Varying a nanobody against a bacterial protein-tyrosine-phosphatase

The surface this nanobody covers on its target, a bacterial protein-tyrosine-phosphatase, is mostly loops. An acidic stretch leads into a tryptophan, followed by a patch of prolines and tyrosines.

Target sequence: MIKILFICHGNICRSPMAEFVFRQIAERAGLADQFDVASAATTDEEIWNGYGNPVYPPVERLLRAHGMDPSEKRAALLTAGDYDVYDYFIGMDNENLRDMKRIFHGDPLHKCSLLMDYTTNPRPVADPWYTRDFQRTWNDVQEGCRGLLDVLKSRKDGD

Starting nanobody: DVQLVESGGGLVQPGGSLRLSCAASGFTLSDYQMGWFRQAPGKEREFIGAIWRSYDSTFYAVSVKGRFTISRDNSKNTLYLQMNSLRPEDTAVYYCAANDPSNSSEGRSKTYWGQGTLVTVSS

Here is the predicted structure of the unmutated complex.
């Protein structure tokens, strides 16, 4: 069981999208039992007195249009203790990567990386909270999650 | 000075309705995540529902979904909670809350709370 935690700033847009997209791609590839997928935020901006906000409405709409139901997902905060629980921490941009390493006090086991680094065209996944272009973010997340699965599947087969 | 002042609480019979108001000052209501919480005697503070900063969309706790409605009037800088089909278990102090999204490098937000208004649902 490979444990994957997707990370973004608020855990209402990019990282929940990646969580659900990756889970669906793995399921369709017959690999659902090999992955434990979740997502978390580097900040508590979307978390009130322990209560996390749901997935942002435009992201929820996109997920539902593609057969996924995010209704129970709530924003959750990344903690230092998560470093010992998960195998991979996948950020969306360099701010996420910097913040993960700050929260973890480093990355001695090299568990942190960026989603689009698993593709042939490394680049950040833009924050649709600011760009308002949720379709572009969706396309990037689809490409990145496909690339991530291919890399993890290859490592497992090549071992 | 950020202030939230709840009003409209009182005694109501089961099945009744009540509308709570939350007057905000010191900030623009639409810039913050706004919502309602409640605390019954001897219990932890419970989330009721909220309205998104960027949309007029609302979301609710399962315990009140379909009975309670959150709205806002930006011209009066006021948040509302319409409570219908009230039950004895809705008895609590109701709090308005505003969540200020942090722009600090530490990634911390700040929640502002009103002093609360008591709602008693009793036959």
């Amino acid at each position: 069981m490979i444990k994957i935690l997707f990370i973004c700033h608020g855990n209402i847009c990019r990282s929940p999208m990646a969580e659900f997209v990756f889970r669906q791609i793995a399921e369709r590839a017959g690999l659902a039992d090999q992955f434990d997928v979740a997502s978390a935020a580097t900040t508590d901006e979307e978390i009130w007195n322990g209560y996390g906000n749901p997935v942002y409405p435009p992201v929820e709409r996109l997920l539902r249009a593609h057969g996924m139901d995010p209704s129970e997902k709530r924003a959750a905060l990344l903690t230092a203790g998560d470093y010992d629980v998960y195998d991979y921490f996948i950020g969306m941009d360099n701010e996420n990567l910097r913040d993960m390493k700050r929260i973890f006090h480093g990355d001695p086991l090299h568990k942190c990386s960026l989603l689009m680094d698993y593709t042939t065209n490394p680049r950040p996944v833009a924050d649709p909270w600011y760009t308002r272009d949720f379709q572009r973010t969706w396309n990037d997340v689809q490409e990145g999650c496909r690339g991530l699965l291919d890399v993890l599947k290859s490592r497992k087969d090549g071992d | 000075d950020v202030q939230l002042v709840e009003s409209g609480g009182g005694l109501v019979q089961p099945g009744g309705s009540l509308r709570l108001s939350c007057a905000a000052s010191g900030f623009t209501l639409s810039d913050y995540q706004m919502g309602w919480f409640r605390q019954a005697p001897g219990k932890e503070r419970e989330f009721i529902g909220a309205i998104w900063r960027s949309y007029d969309s609302t979301f609710y706790a399962v315990s009140v979904k379909g009975r309670f409605t959150i709205s806002r009037d930006n011209s009066k800088n006021t948040l509302y909670l319409q409570m219908n089909s009230l039950r004895p278990e809705d008895t609590a102090v109701y709090y308005c809350a505003a969540n200020d999204p942090s722009n600090s490098s530490e990634g911390r937000s700040k929640t502002y709370w009103g002093q609360g208004t008591l709602v008693t649902v009793s036959s």

Every structure and change in binding here is computed, not measured. Numbering is sequential along each chain, with no antibody scheme. Mutations are always in the binder, and each mutant is compared with the parent sequence, the best design so far.

Is it correct to say that Y to F at position 55, in CDR2, outperforms the parent sequence?

Prediction: No, they are on par. Either ring rests against target Y56 and P58, so the tyrosine hydroxyl seems dispensable here. The parent sequence stays.

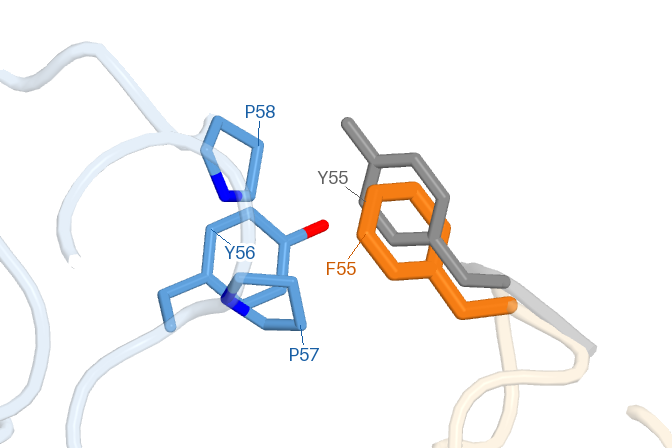
Y to F at position 55 beside target Y56, P57 and P58, with the old side chain gray, the new one orange and the target blue. Only one of the repeated predictions is pictured each time, with dashes for its possible hydrogen bonds; the description keeps to bonds found in a majority of the models.

How would you rate G to T at position 107, in CDR3: helpful, harmful or neutral?

Prediction: Neutral. Glycine grazes target T43, D44 and E45, and threonine grazes only D44. Binder F37 gains contact with target N49, without evident benefit. Glycine stays.

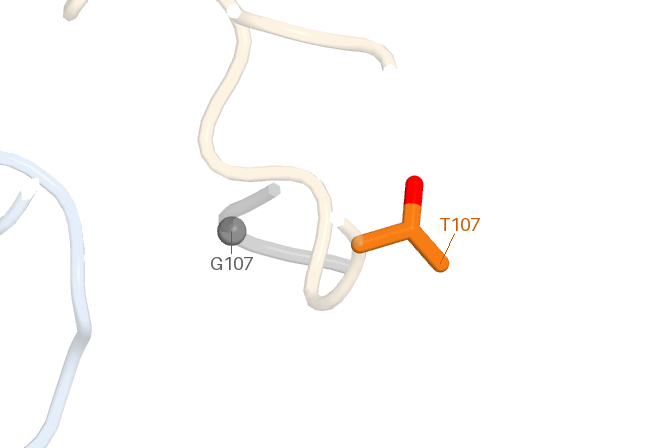
G to T at position 107, with the old binder laid onto the new pose.

Is S to N at position 102, in CDR3, an improvement?

Prediction: No, it is about level. Serine only brushes target E45, and asparagine finds no lasting partner, so little seems at stake in this polar swap. It is not kept.

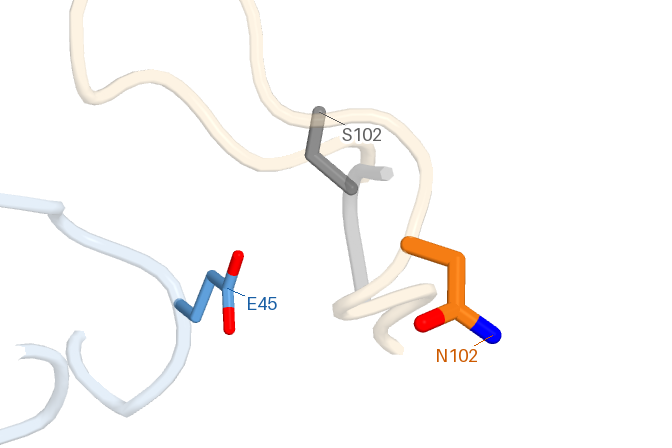
S to N at position 102 beside target E45.

Is the mutant with R to Y at position 53, in CDR2, worse than the parent sequence?

Prediction: Yes, worse. Arginine forms a salt bridge with target E46 and lies against W129. Tyrosine cannot supply that charge, a plausible cause, though the mutant cannot be placed reliably on the target.

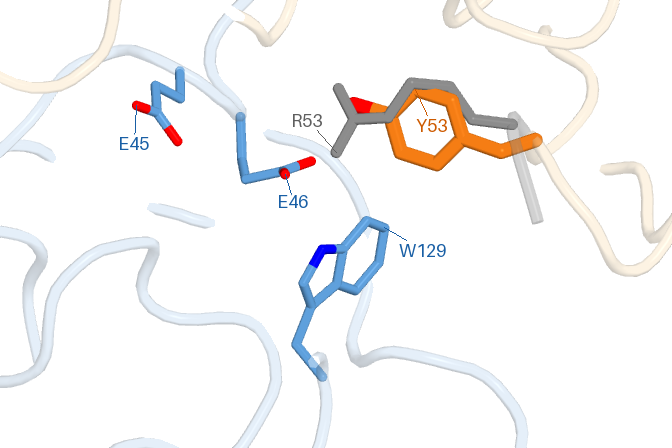
R to Y at position 53 near target E45, E46 and W129.

If we built S to L at position 54, in CDR2, with S to R at position 109, in CDR3, would it beat the parent sequence?

Prediction: Probably not; they would be even. Leucine gives up serine's hydrogen bond to target Y56, while arginine turns a glancing contact into a salt bridge with target D44. Loss and gain may cancel, and neither mutation is kept.

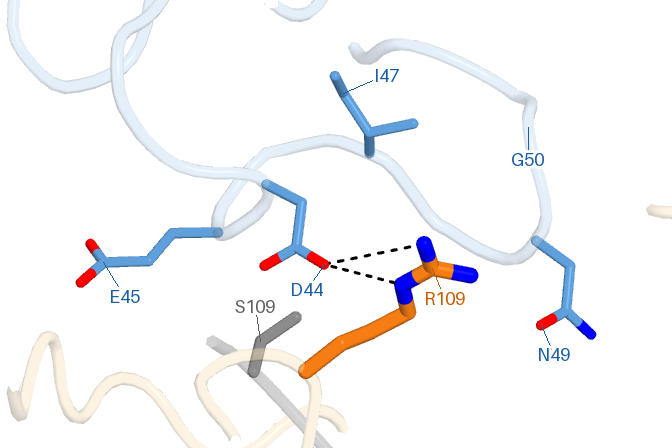
S to R at position 109 near target D44, E45 and I47.

Does S to R at position 54 make this a weaker binder?

Prediction: No, a stronger one. The hydrogen bond to target Y56 goes, but arginine reaches target W129, lying against it and hydrogen bonding to its backbone. Binder F37 also picks up target N49. These gains apparently outweigh the like charge of nearby target R132. This mutant becomes the parent sequence.

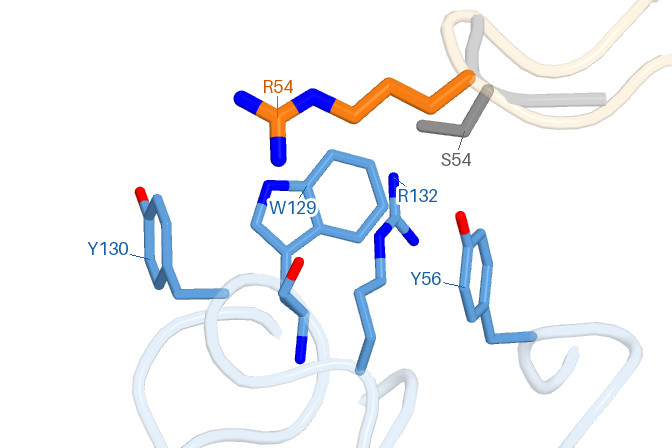
S to R at position 54 among target Y56, W129, Y130 and R132.

Is it fair to say that F to L at position 59, in CDR2, with N to W at position 99, in CDR3, outperforms the parent sequence?

Prediction: No, it falls far behind. Phenylalanine covers target Y51, N53 and P54, and asparagine sits against target W48. Leucine may cover less and tryptophan may crowd its site, but there is no trustworthy model of this complex to tell us.

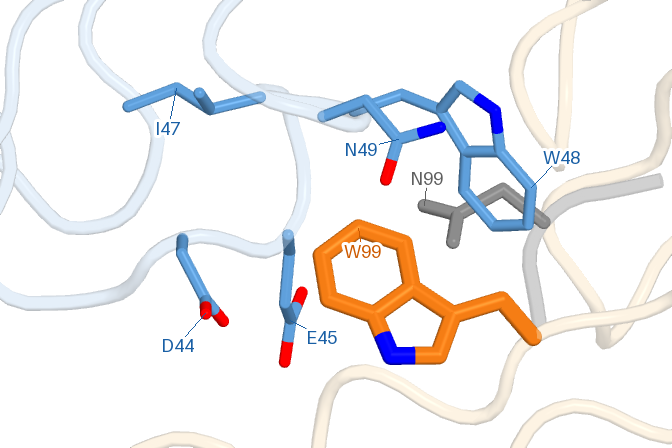
N to W at position 99 near target D44, E45, I47 and W48.

How do you rate R to F at position 53 with S to D at position 109: does the pair help, hurt or do nothing?

Prediction: It hurts badly. In the parent sequence, arginine pairs with target E45 and serine hydrogen bonds to target D44. The mutant's placement is uncertain, but removing a positive charge and adding a negative one probably suits this acidic loop poorly.

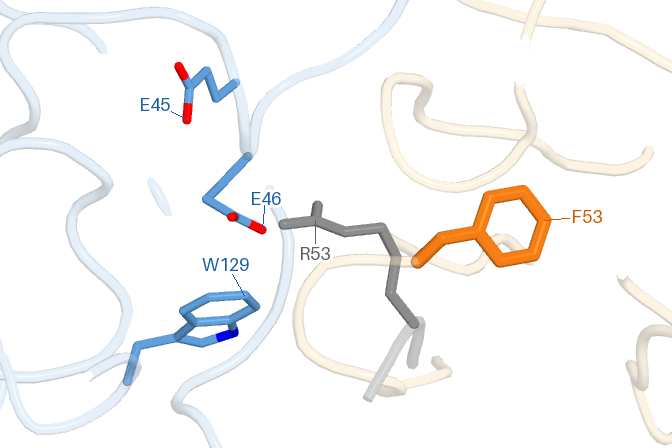
R to F at position 53 near target E45, E46 and W129.

Is it an improvement to combine Y to S at position 55, N to K at position 99 and S to L at position 102?

Prediction: Yes, a large one. Lysine keeps asparagine's contact with target W48 and adds a salt bridge to D44, contact with E45 and hydrogen bonds to the backbone of D44 and I47. Leucine meets target T43, where serine had no partner. Position 55 surrenders target Y56, P57, P58 and a hydrogen bond to R61, while binder G107 gains a backbone hydrogen bond with target D44. Lysine's fit to the acidic loop is a tempting explanation, but the credit cannot be divided. All three mutations enter the parent sequence.

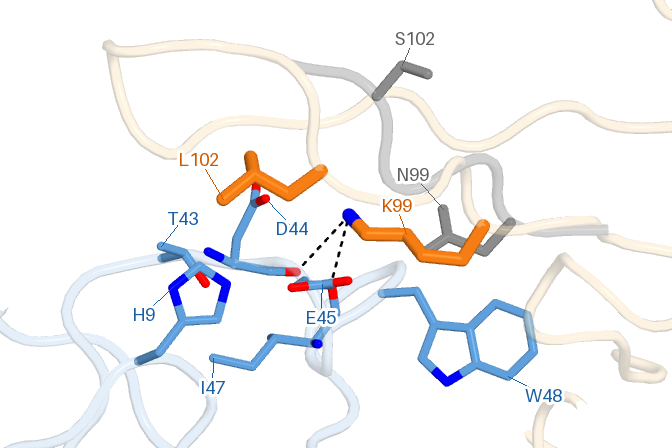
N to K at position 99 and S to L at position 102 near target T43, D44, E45, I47 and W48.

Is the mutant with W to Y at position 52, in CDR2, and E to L at position 106, in CDR3, worse than the parent sequence?

Prediction: Yes, far worse. Tryptophan spans target I12, N53, P54, Y56 and P57. Tyrosine covers only I12 and Y56, though it hydrogen bonds to the backbone of P54. Position 106 skims target R102 either way. The smaller ring may unsettle the fit, since binder R53 and K99 also lose their salt bridges.

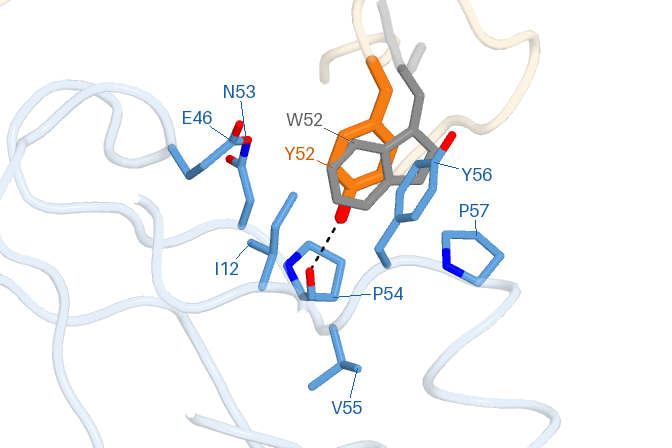
W to Y at position 52 near target I12, N53, P54, Y56 and P57.

Suppose we built A to L at position 97, L to S at position 102 and G to N at position 107, all in CDR3. Would that beat the parent sequence?

Prediction: Probably not; it would fall short. Position 97 still meets target W48, but 102 lets go of target T43, and 107 loses its backbone hydrogen bond to target D44. Glycine's flexibility may favor that bond, though any of the three mutations could be responsible.

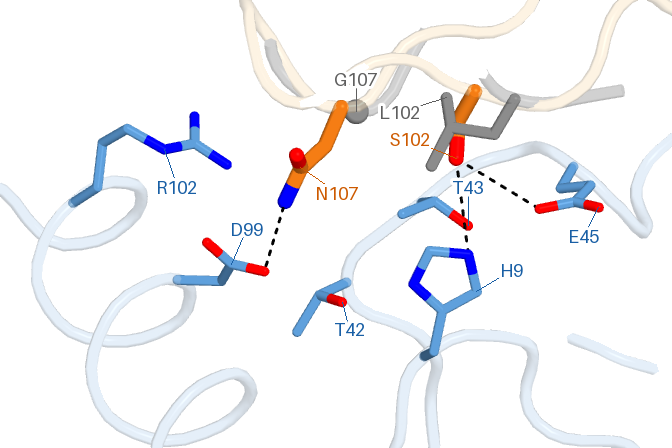
G to N at position 107 and L to S at position 102 near target T42, T43 and E45.

Do F to L at position 59, L to F at position 102 and, also in CDR3, S to K at position 105 make a weaker binder?

Prediction: Yes, weaker. Leucine at 59 keeps target N53 and P54 but no longer reaches Y51. Phenylalanine at 102 loses target T43, and lysine loses serine's faint touch on target R102. Thinner packing overall may be the cause.

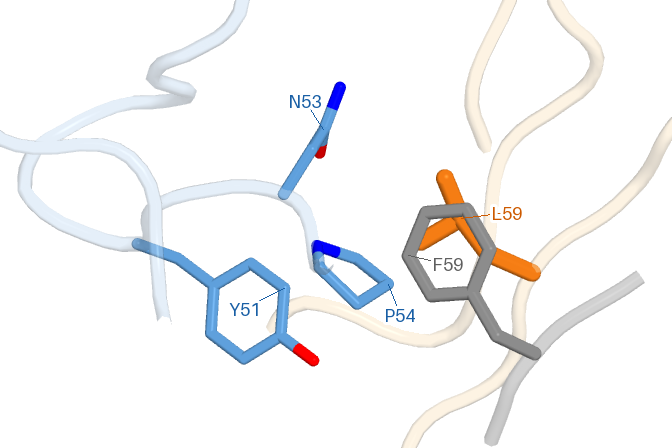
F to L at position 59 beside target Y51, N53 and P54.

Can we say that W to F at position 52 with L to R at position 102 outperforms the parent sequence?

Prediction: No, it underperforms. Phenylalanine gains target W129 but releases N53 and P54, and arginine does not hold target T43 as leucine does. Binder R53 also loses its salt bridge to target E46. Being aromatic may not be enough at 52, though the second mutation clouds the comparison.

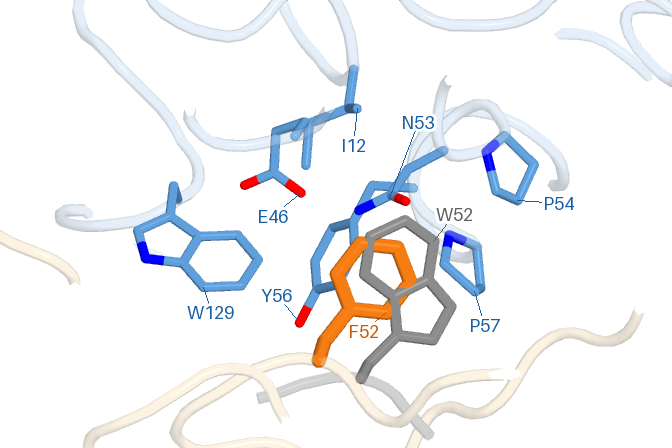
W to F at position 52 near target I12, N53, P54, Y56, P57 and W129.

What is your rating of W to Q at position 52 with P to R at position 101, in CDR3: helpful, harmful or neutral?

Prediction: Very harmful. Glutamine merely skims the patch that tryptophan covers, and binder K99 loses its salt bridge to target D44. Where proline hardly engages the target, arginine lies against target Y130 and hydrogen bonds to it, apparently too little to compensate.

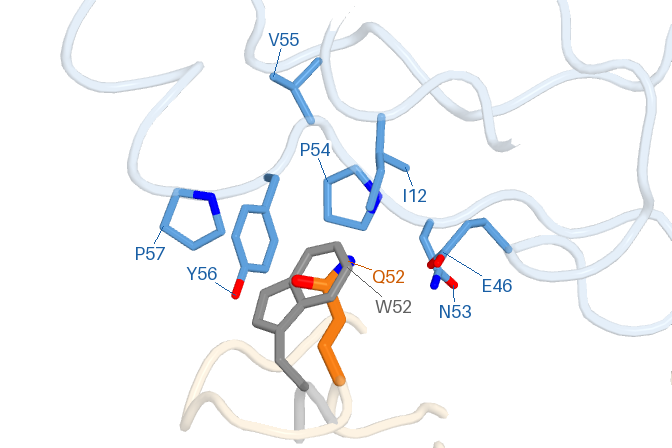
W to Q at position 52 near target E46, N53, P54, Y56 and P57.

Is S to Y at position 57, in CDR2, with L to T at position 102 an improvement on the parent sequence?

Prediction: Yes, an improvement. Serine scarcely reaches target P57, whereas tyrosine lies across Y56, P57 and P58 and hydrogen bonds to R61, the contacts once made by binder Y55. Threonine releases target T43, which binder N103 takes up, and target E46 trades its salt bridge with binder R53 for a hydrogen bond with binder W52. Aromatic rings sit well against prolines, which may explain the gain, although neither mutation is tested alone. Both join the parent sequence.

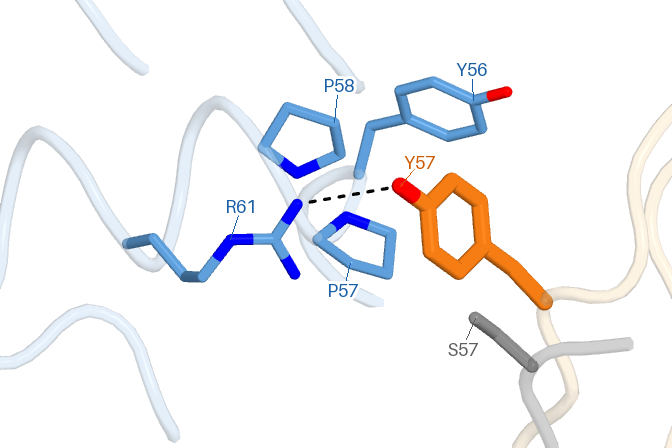
S to Y at position 57 beside target Y56, P57, P58 and R61.

Is the mutant with W to Y at position 52, Y to F at position 57 and S to W at position 109 worse than the parent sequence?

Prediction: Yes, much worse. Packing at 52 and 57 survives, but their hydrogen bonds to target E46 and R61 vanish, as do those from binder Q33 to target W48 and N53. Tyrosine at 52 bonds to the backbone of target P54 instead, and tryptophan at 109 adds contact with target E45. The lost polar contacts may outweigh these additions.

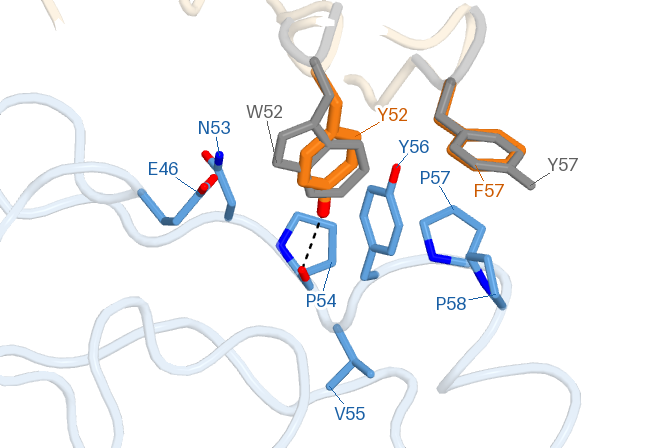
W to Y at position 52 and Y to F at position 57 near target E46, P54, Y56, P57 and P58.

The best design overall carries S to R at position 54, Y to S at position 55, S to Y at position 57, N to K at position 99 and S to T at position 102. It is predicted to bind far better than the starting nanobody, with a confidently modelled interface.

Final sequence: DVQLVESGGGLVQPGGSLRLSCAASGFTLSDYQMGWFRQAPGKEREFIGAIWRRSDYTFYAVSVKGRFTISRDNSKNTLYLQMNSLRPEDTAVYYCAAKDPTNSSEGRSKTYWGQGTLVTVSS

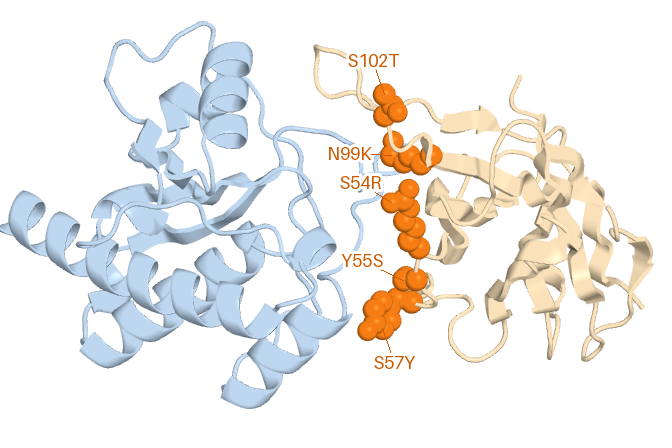
The final complex, with the target pale blue, the binder pale orange and side chains that differ from the start as orange spheres.

So what does this target want? The predictions favor positive charge facing its acidic loop, with binder K99 at target D44 and binder R53 at target E45 or E46. They favor broad aromatic side chains over the proline-rich patch: binder W52 and Y57, which also offer hydrogen bonds, and F59 alongside. Binder Q33, F37, F47 and A97 surround target W48, while binder G107 meets target D44 backbone to backbone. Arginine is favored over serine at 54, although its contact with target W129 is not evident in the final model, and position 102 shows no clear requirement.

The predictions argue against an aromatic residue in place of binder R53. Smaller side chains at 52, leucine at 59, tryptophan at 99 and aspartate at 109 also look best avoided, with the caution that each is seen only alongside other mutations.